Biochemist: This site on an archaeal ADP-ribose pyrophosphatase mixes clustered glutamates, a run of arginines and several nonpolar rings. How does a 78-residue minibinder satisfy both charges while covering the greasy parts?

The target is: MGIVSWILSEGEQFGVDIISRVLWPPATAFTLVIKDRKLLAVRTDSYLMLPGGIAERGETLRECAVRETREETGIEVNIKRELKTKAWKSGGVEKIFHAEPIEGELDGSWEGEPEYIPIDDLDVENWRRNRDVDKLAREVRDK

The starting binder is: SSELIEELKKLFKELQKIDGDLDKYLKKTGLSDYDDDDDDDDDLSAADLALIIIFERLFWVTMYMKHIIKKMLQALSQ

Predicted structure:
């Protein structure tokens, strides 16, 4: 029975890995944009989030971050550097770039309202999945 | 049509709410901190890891559904 128990345990781990890869977990990119000690965010009815989303076919993560930021906030940005790469346990990837605003005015869409939030007023409990966004924002601000 | 566009926007908003509710539930489990520290995952039990993967799968599904709806809305506006 030890062999059967081992097979079932290892099969479950491999099965989770295979299902995750077959369903193609997302590659996503986001921007962390600081202007005048404020963080660029998108406010939905349900939460706050960094501008960003799923990378499209033929698009690098840098290009995705810029495109999504423009689409969601109206702000054109220049990527400065990578801040963080989060590898999901299920195999997905989330990359956060430090970016600076080049041009544009805040212009929302029906999905949410873009706004600059003072870094000292960030409430991470209202923030979608990125519980360390305030830490990252302060790190960028202090440099 | 305008009716289809509004239904797609409504579905997108519902998916945003589901995504937010899943995130709040994950926070209540105490497992949302699994990614706070770099490389500090060795304290996760197999049951905790399985639960995290399930939540990530649910987030993935809602994210793709929202992405698809957004692309459909972009196509309809052209």
């Amino acid at each position: 029975m030890g062999i059967v128990s081992w097979i079932l345990s290892e099969g479950e781990q491999f099965g989770v890995d295979i299902i995750s890869r077959v369903l193609w977990p997302p590659a996503t990119a986001f921007t962390l944009v600081i202007k005048d000690r404020k963080l660029l965010a998108v406010r939905t009815d349900s939460y706050l989030m960094l501008p960003g989303g799923i990378a499209e076919r033929g698009e690098t993560l840098r290009e995705c971050a810029v495109r999504e930021t423009r689409e969601e906030t109206g702000i054109e940005v220049n990527i400065k550097r990578e801040l963080k790469t989060k590898a999901w346990k299920s195999g997905g990837v989330e990359k956060i770039f430090h970016a600076e605003p080049i041009e544009g005015e805040l212009d929302g869409s029906w999905e949410g309202e873009p706004e600059y939030i003072p870094i000292d007023d960030l409430d991470v409990e209202n923030w979608r999945r990125n519980r360390d966004v305030d830490k990252l924002a302060r790190e960028v601000r202090d440099k | 049509s305008s009716e289809l566009i509004e239904e797609l926007k409504k579905l997108f908003k519902e998916l945003q709410k589901i995504d937010g509710d899943l995130d709040k539930y994950l926070k209540k489990t105490g497992l949302s901190d699994y990614d706070d520290d770099d490389d500090d995952d060795d304290d996760l039990s197999a049951a905790d890891l399985a639960l995290i993967i399930i939540f990530e799968r649910l987030f993935w599904v809602t994210m793709y559904m929202k992405h698809i709806i957004k692309k459909m809305l972009q196509a309809l506006s052209q």

Structural biologist: It offers two helices joined by an acidic loop. All structures and binding effects here are computational predictions, not experimental measurements.

Biochemist: Taking that binder as the working design, what does F12H+R57M+Y64V+K66L do?

Structural biologist: Predicted affinity is essentially unchanged, so nothing is kept. On helix 2, V64 gives up tyrosine's hydrogen bond to the target's W24 backbone and meets target R21 instead. L66 loses a hydrogen bond to target Y47 but removes a positive charge near target R128, so the effects may cancel.

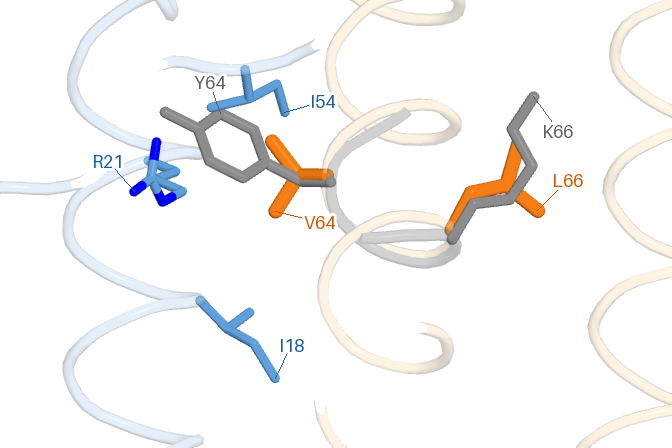
Y64V and K66L near target I18, R21 and I54, with the old binder overlaid on the new pose; old side chains are gray, new ones orange and target residues blue. Dashes in these pictures mark polar contacts in a single prediction; only those that persist from model to model count as bonds in the text.

Biochemist: And S32D+D33N+L73I?

Structural biologist: No appreciable change is predicted, and the working design stays. The loop's salt bridge to target R131 simply passes from position 33 to 32, while I73 rests against target W110 as leucine does.

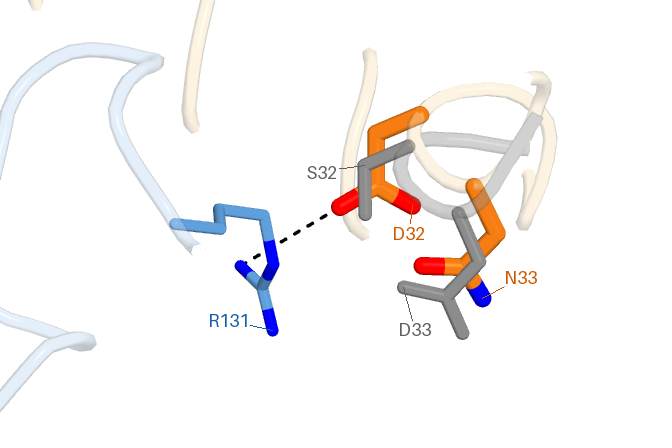
S32D and D33N beside target R131.

Biochemist: What about Q16H+Y34E+E56D?

Structural biologist: That is a predicted loss. Binder E56, on helix 2, hydrogen-bonds to the backbone of target K89 and S90. The shorter aspartate keeps a bond to S90 and pairs with target R129, but loses both backbone bonds. In the loop, E34 trades contact with target K89 for a position near the like-charged target D132.

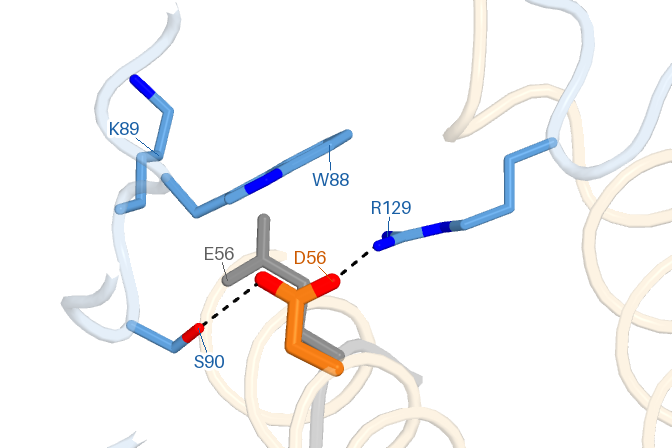
E56D with target W88, K89, S90 and R129.

Biochemist: How does Q16N+Y34M+I53V+E56I fare?

Structural biologist: It is expected to reduce affinity. I56 touches target W88, but its hydrocarbon side chain cannot accept hydrogen bonds. On helix 1, N16 bonds to target Y47 and lets go of the target's E111 backbone. M34 and V53 also loosen the hold on target K89, so the blame may be shared.

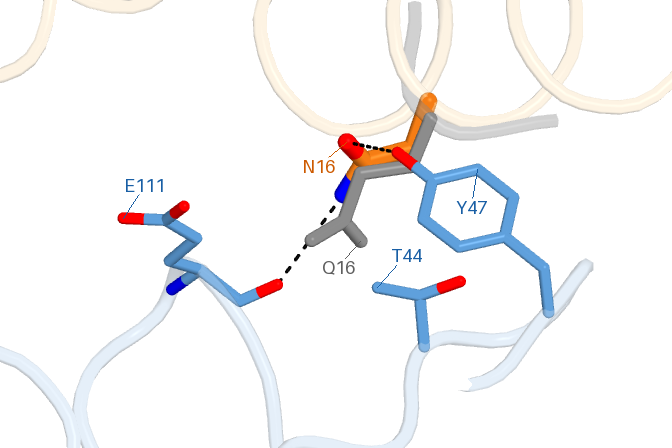
Q16N with target T44, Y47 and E111.

Biochemist: Suppose the mutant is D23I+E56M+F59Y.

Structural biologist: Those substitutions are predicted to impair binding. The Y59 hydroxyl adds hydrogen bonds to target R128 and R129, but M56 only grazes the target, and binder residues 34, 49 and 53 leave target K89. The new bonds apparently cannot make up for that.

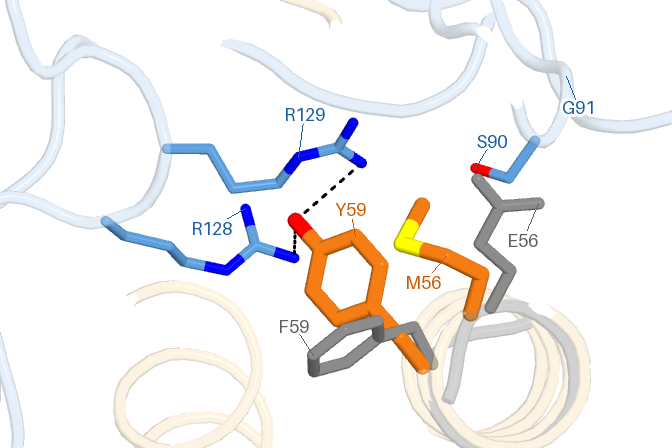
E56M and F59Y near target S90, G91, R128 and R129, with the old binder overlaid on the new pose.

Biochemist: What happens with K27V+E56K+Y64V?

Structural biologist: Again, a predicted loss. K56 puts a hydrogen-bond donor where the target's backbone amides presumably need an acceptor, and it merely leans on target S90. On helix 1, V27 forfeits lysine's bonds to the backbone of target E125 and W127.

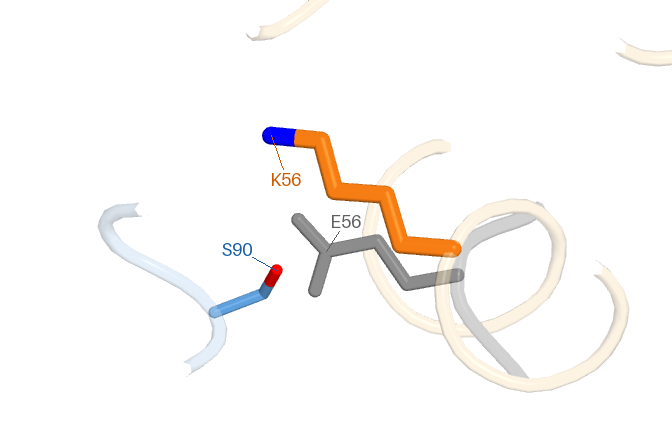
E56K beside target S90, with the old binder overlaid on the new pose.

Biochemist: And K13E+K27I+I52L+K71E?

Structural biologist: Affinity is expected to fall. Two charge reversals are plausible causes: E13 loses the salt bridge to target D45, and E71 turns a salt bridge with the target's own E56 into a like-charge encounter. I27 still touches target R131 but lacks lysine's backbone bonds.

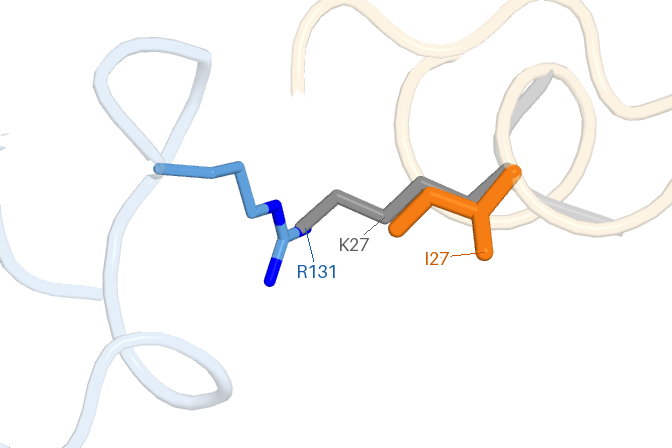
K27I beside target R131, with the old binder overlaid on the new pose.

Biochemist: What does F12H+D39V+W60Q+L73V give?

Structural biologist: A predicted gain, making this mutant the working design. On helix 2, W60 lies along target residues 23 to 26. The smaller, polar Q60 keeps target P26, touches W88, and hydrogen-bonds to S90 and the G91 backbone. Binder I53 and R57 also settle against target S90. H12 and V73 keep their predecessors' partners and V39 has none, so Q60 is the likeliest contributor, though it is not isolated.

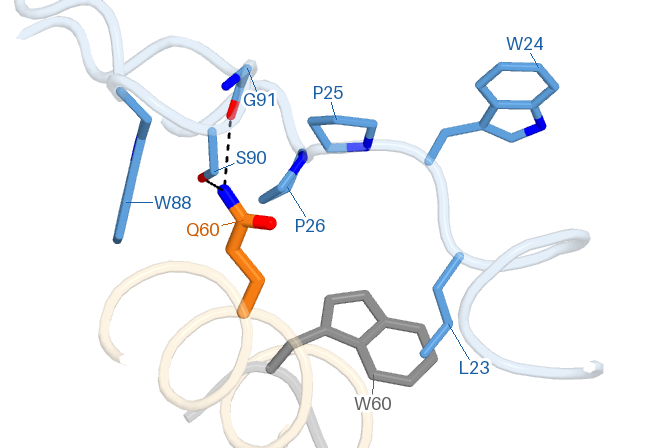
W60Q with target L23, W24, P25, P26, W88, S90 and G91.

Biochemist: From there, what about Q16K+Y34F+I53F?

Structural biologist: The combination is predicted to impair binding. K16 holds target T44 and the E111 backbone but loses glutamine's contact with Y47. Neither phenylalanine maintains the packing against target K89. Small losses on both helices and the loop may add up.

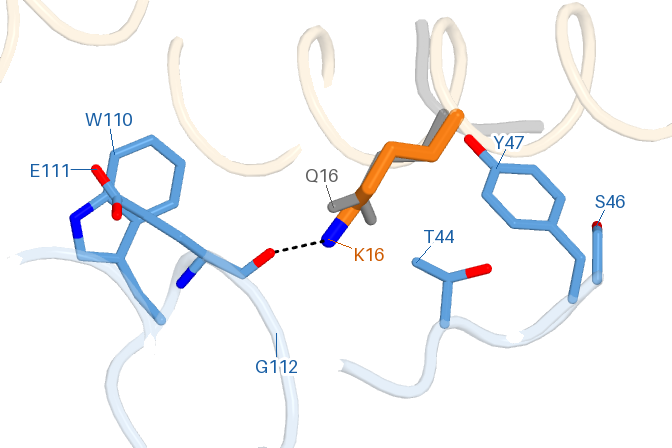
Q16K with target T44, S46, Y47, W110, E111 and G112.

Biochemist: How about K27L+D37Q+Y64W+K70R?

Structural biologist: Predicted binding stays about level, so these are not adopted. R70 adds salt bridges to target E72 and E111 alongside those to E68 and E71, and W64 adds a bond to the target's R21 backbone. L27 gives up target E125, however, which may offset them.

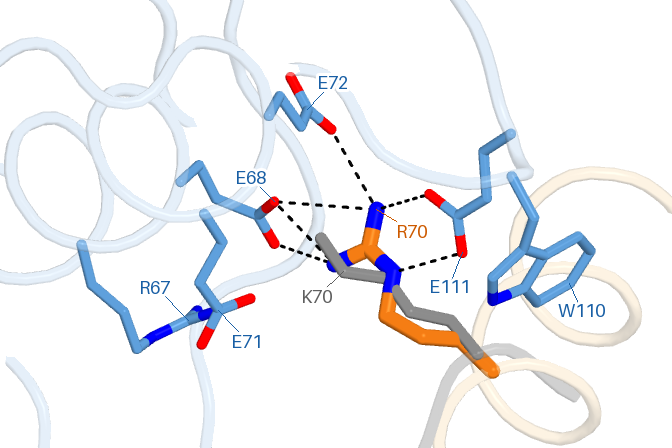
K70R with target R67, E68, E71, E72, W110 and E111.

Biochemist: And L11F+V61I+K66V+K71H?

Structural biologist: Little difference is expected, and the working design stands. H71 replaces the salt bridge to target E56 with a hydrogen bond. V66 loses target Y47, the second time that bond disappears without a net predicted cost, suggesting that lysine contributes little here.

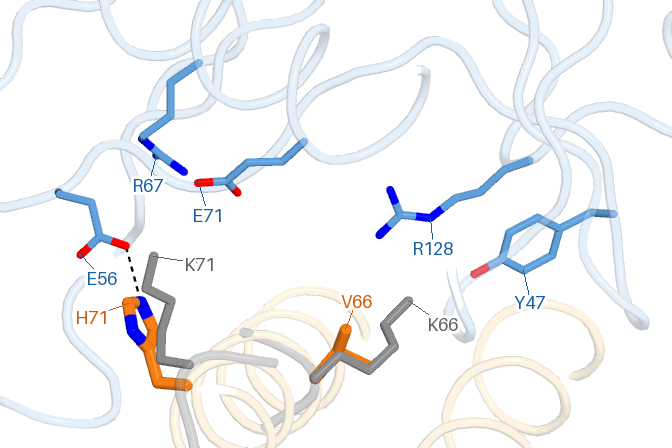
K71H and K66V with target Y47, E56, R67, E71 and R128.

Biochemist: What is the outcome for I53L+E56V+K66Q?

Structural biologist: A large predicted loss. No reliable bound arrangement emerges, so there are no new contacts to interpret. Valine cannot reproduce binder E56's hydrogen bonds to target K89 and S90, which makes it a suspect, but the other substitutions may contribute.

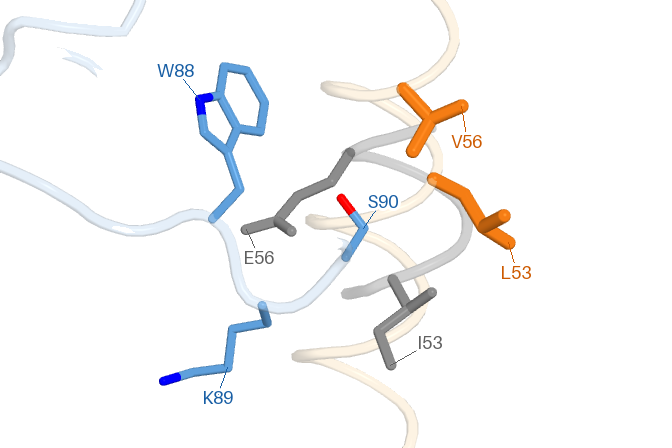
E56V and I53L near target W88, K89 and S90, with the mutant overlaid on the earlier design's pose.

Biochemist: What about Q16K+K17Y+K27Q+S32E?

Structural biologist: That set is expected to reduce affinity. Y17 gains a hydrogen bond to target D45, and E32 a salt bridge to target R131. Against that, Q27 loses target E125, and both K16 and K66 part from target Y47. The contacts do not clearly explain why the losses prevail.

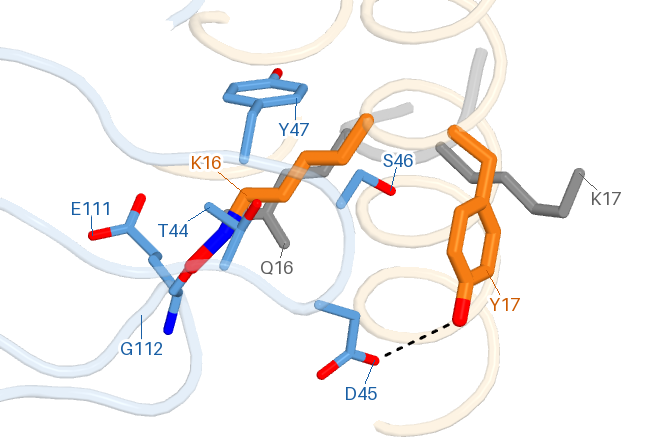
Q16K and K17Y with target T44, D45, S46, Y47, E111 and G112.

Biochemist: And D35K+E56V+F59Y+V73I?

Structural biologist: Predicted affinity drops sharply. V56 keeps only target W88, and binder Y34 and L49 leave target K89. Y59 bonds to target R128 without rescuing the mutant. Both large losses so far contain E56V, which points to the missing carboxylate and perhaps to valine's poor fit in helices.

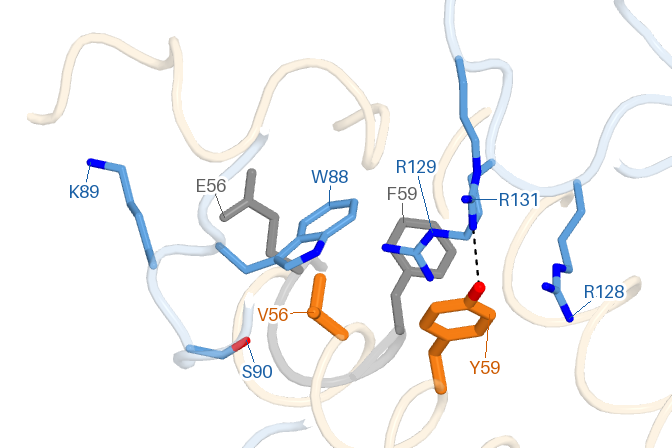
E56V and F59Y with target W88, K89, S90, R128, R129 and R131.

Biochemist: What does I54A+Y64V+K66E do?

Structural biologist: It is predicted to improve binding and becomes the working design. Position 66 on helix 2 lies near target R128, and glutamate forms a salt bridge where lysine offers a like charge. Binder D19 also gains a bridge to target R129. V64 retains target P26 and I54, while binder A54 makes no lasting contact. Y64V also appears in mutants without a gain, so I suspect the charge reversal, though the three come together.

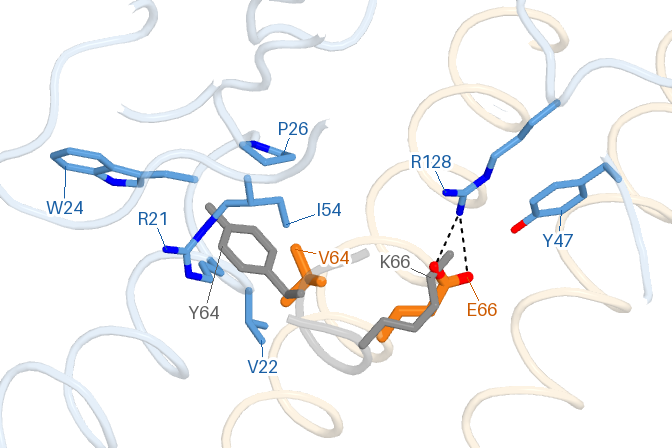
Y64V and K66E with target R21, V22, W24, P26, Y47, I54 and R128.

Biochemist: On that background, L49M+E56R+Q60M?

Structural biologist: The result is a predicted loss. R56 gives up the hydrogen bonds to target K89 and S90 and a salt bridge to K86, and sits near the positive target R129. M60 fits against target S90 and G91 but lacks glutamine's bonds to them. Packing seems a poor replacement for polar pairing here.

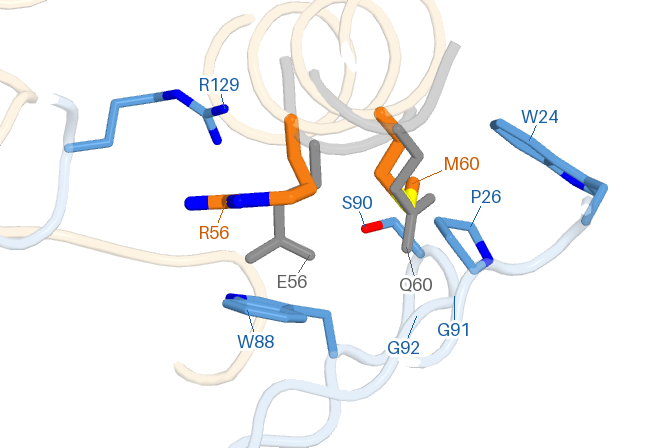
Q60M and E56R with target W24, P26, W88, S90, G91, G92 and R129.

Biochemist: What about K9D+S32Y+E56D+K71I?

Structural biologist: Weaker binding is expected. D56 keeps a bond to the target's K89 backbone but loses S90 and K86, suggesting that reach matters as well as charge. I71 also forfeits the salt bridge to target E56, and D9 only brushes target W110.

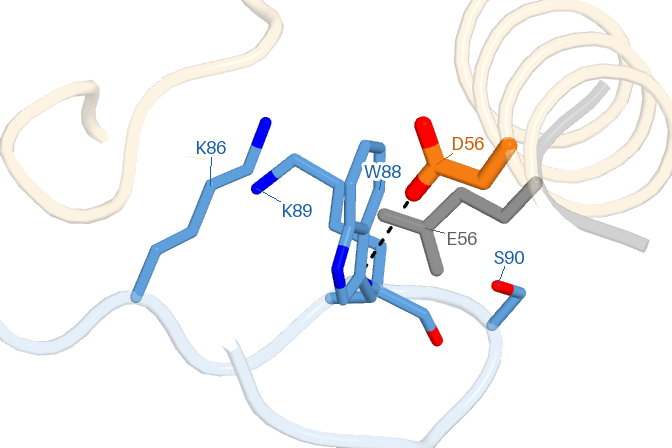
E56D with target K86, W88, K89 and S90.

Biochemist: And Q16N+D19P+E66M?

Structural biologist: This is predicted to impair binding severely, with no trustworthy placement on the target. The substitutions remove the binder's two carboxylates paired with target R128, and proline may also distort helix 1. Their separate effects cannot be resolved.

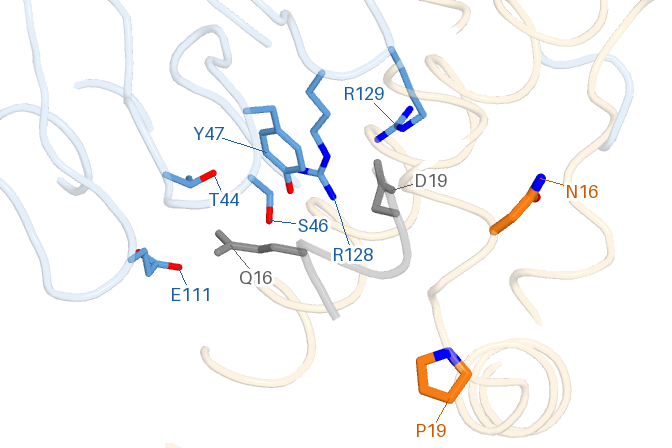
D19P and Q16N near target T44, S46, Y47, E111, R128 and R129, with the mutant overlaid on the earlier design's pose.

Biochemist: Which design comes out best overall?

Structural biologist: The one carrying F12H+D39V+W60Q+L73V and I54A+Y64V+K66E. It is expected to enhance affinity over the start, and its interface is modelled with confidence.

Its sequence is: SSELIEELKKLHKELQKIDGDLDKYLKKTGLSDYDDDDVDDDDLSAADLALIIAFERLFQVTMVMEHIIKKMVQALSQ

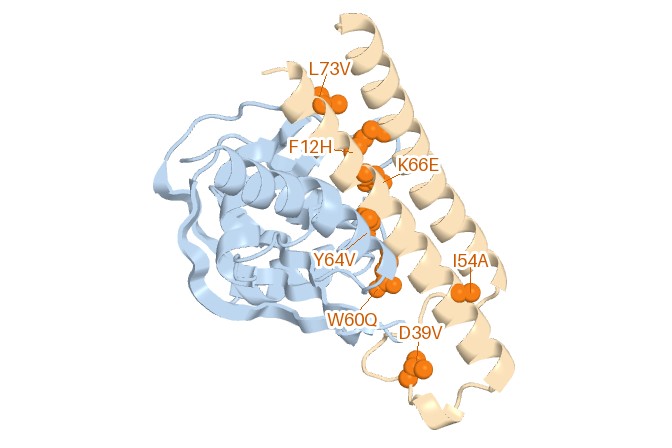
The whole final complex, with the target pale blue, the binder pale orange and side chains that differ from the start as orange spheres.

Biochemist: So what does this target want from a binder?

Structural biologist: Above all, the predictions favor glutamate at binder position 56, long enough to reach target K86 and accept hydrogen bonds from the K89 and S90 backbone. Every mutant replacing it is a predicted loss, although each carries other substitutions. Nearby, they favor glutamine at 60 for target S90 and G91, with binder Y34 and I53 against target K89, and binder F59 and M63 against target W88.

Charges should match locally: binder D19 and E66 for the target's R128 and R129 patch, binder K13 for target D45, and binder K70 and K71 for the target's glutamates. Binder Q16 suits target T44 and Y47, while modest nonpolar side chains suffice at binder positions 64 and 73.

The predictions argue against shortening, neutralizing or reversing the acid at binder position 56, placing acids at 13 and 71, putting proline in helix 1, and adding peripheral contacts at the expense of the hydrogen bonds around target S90.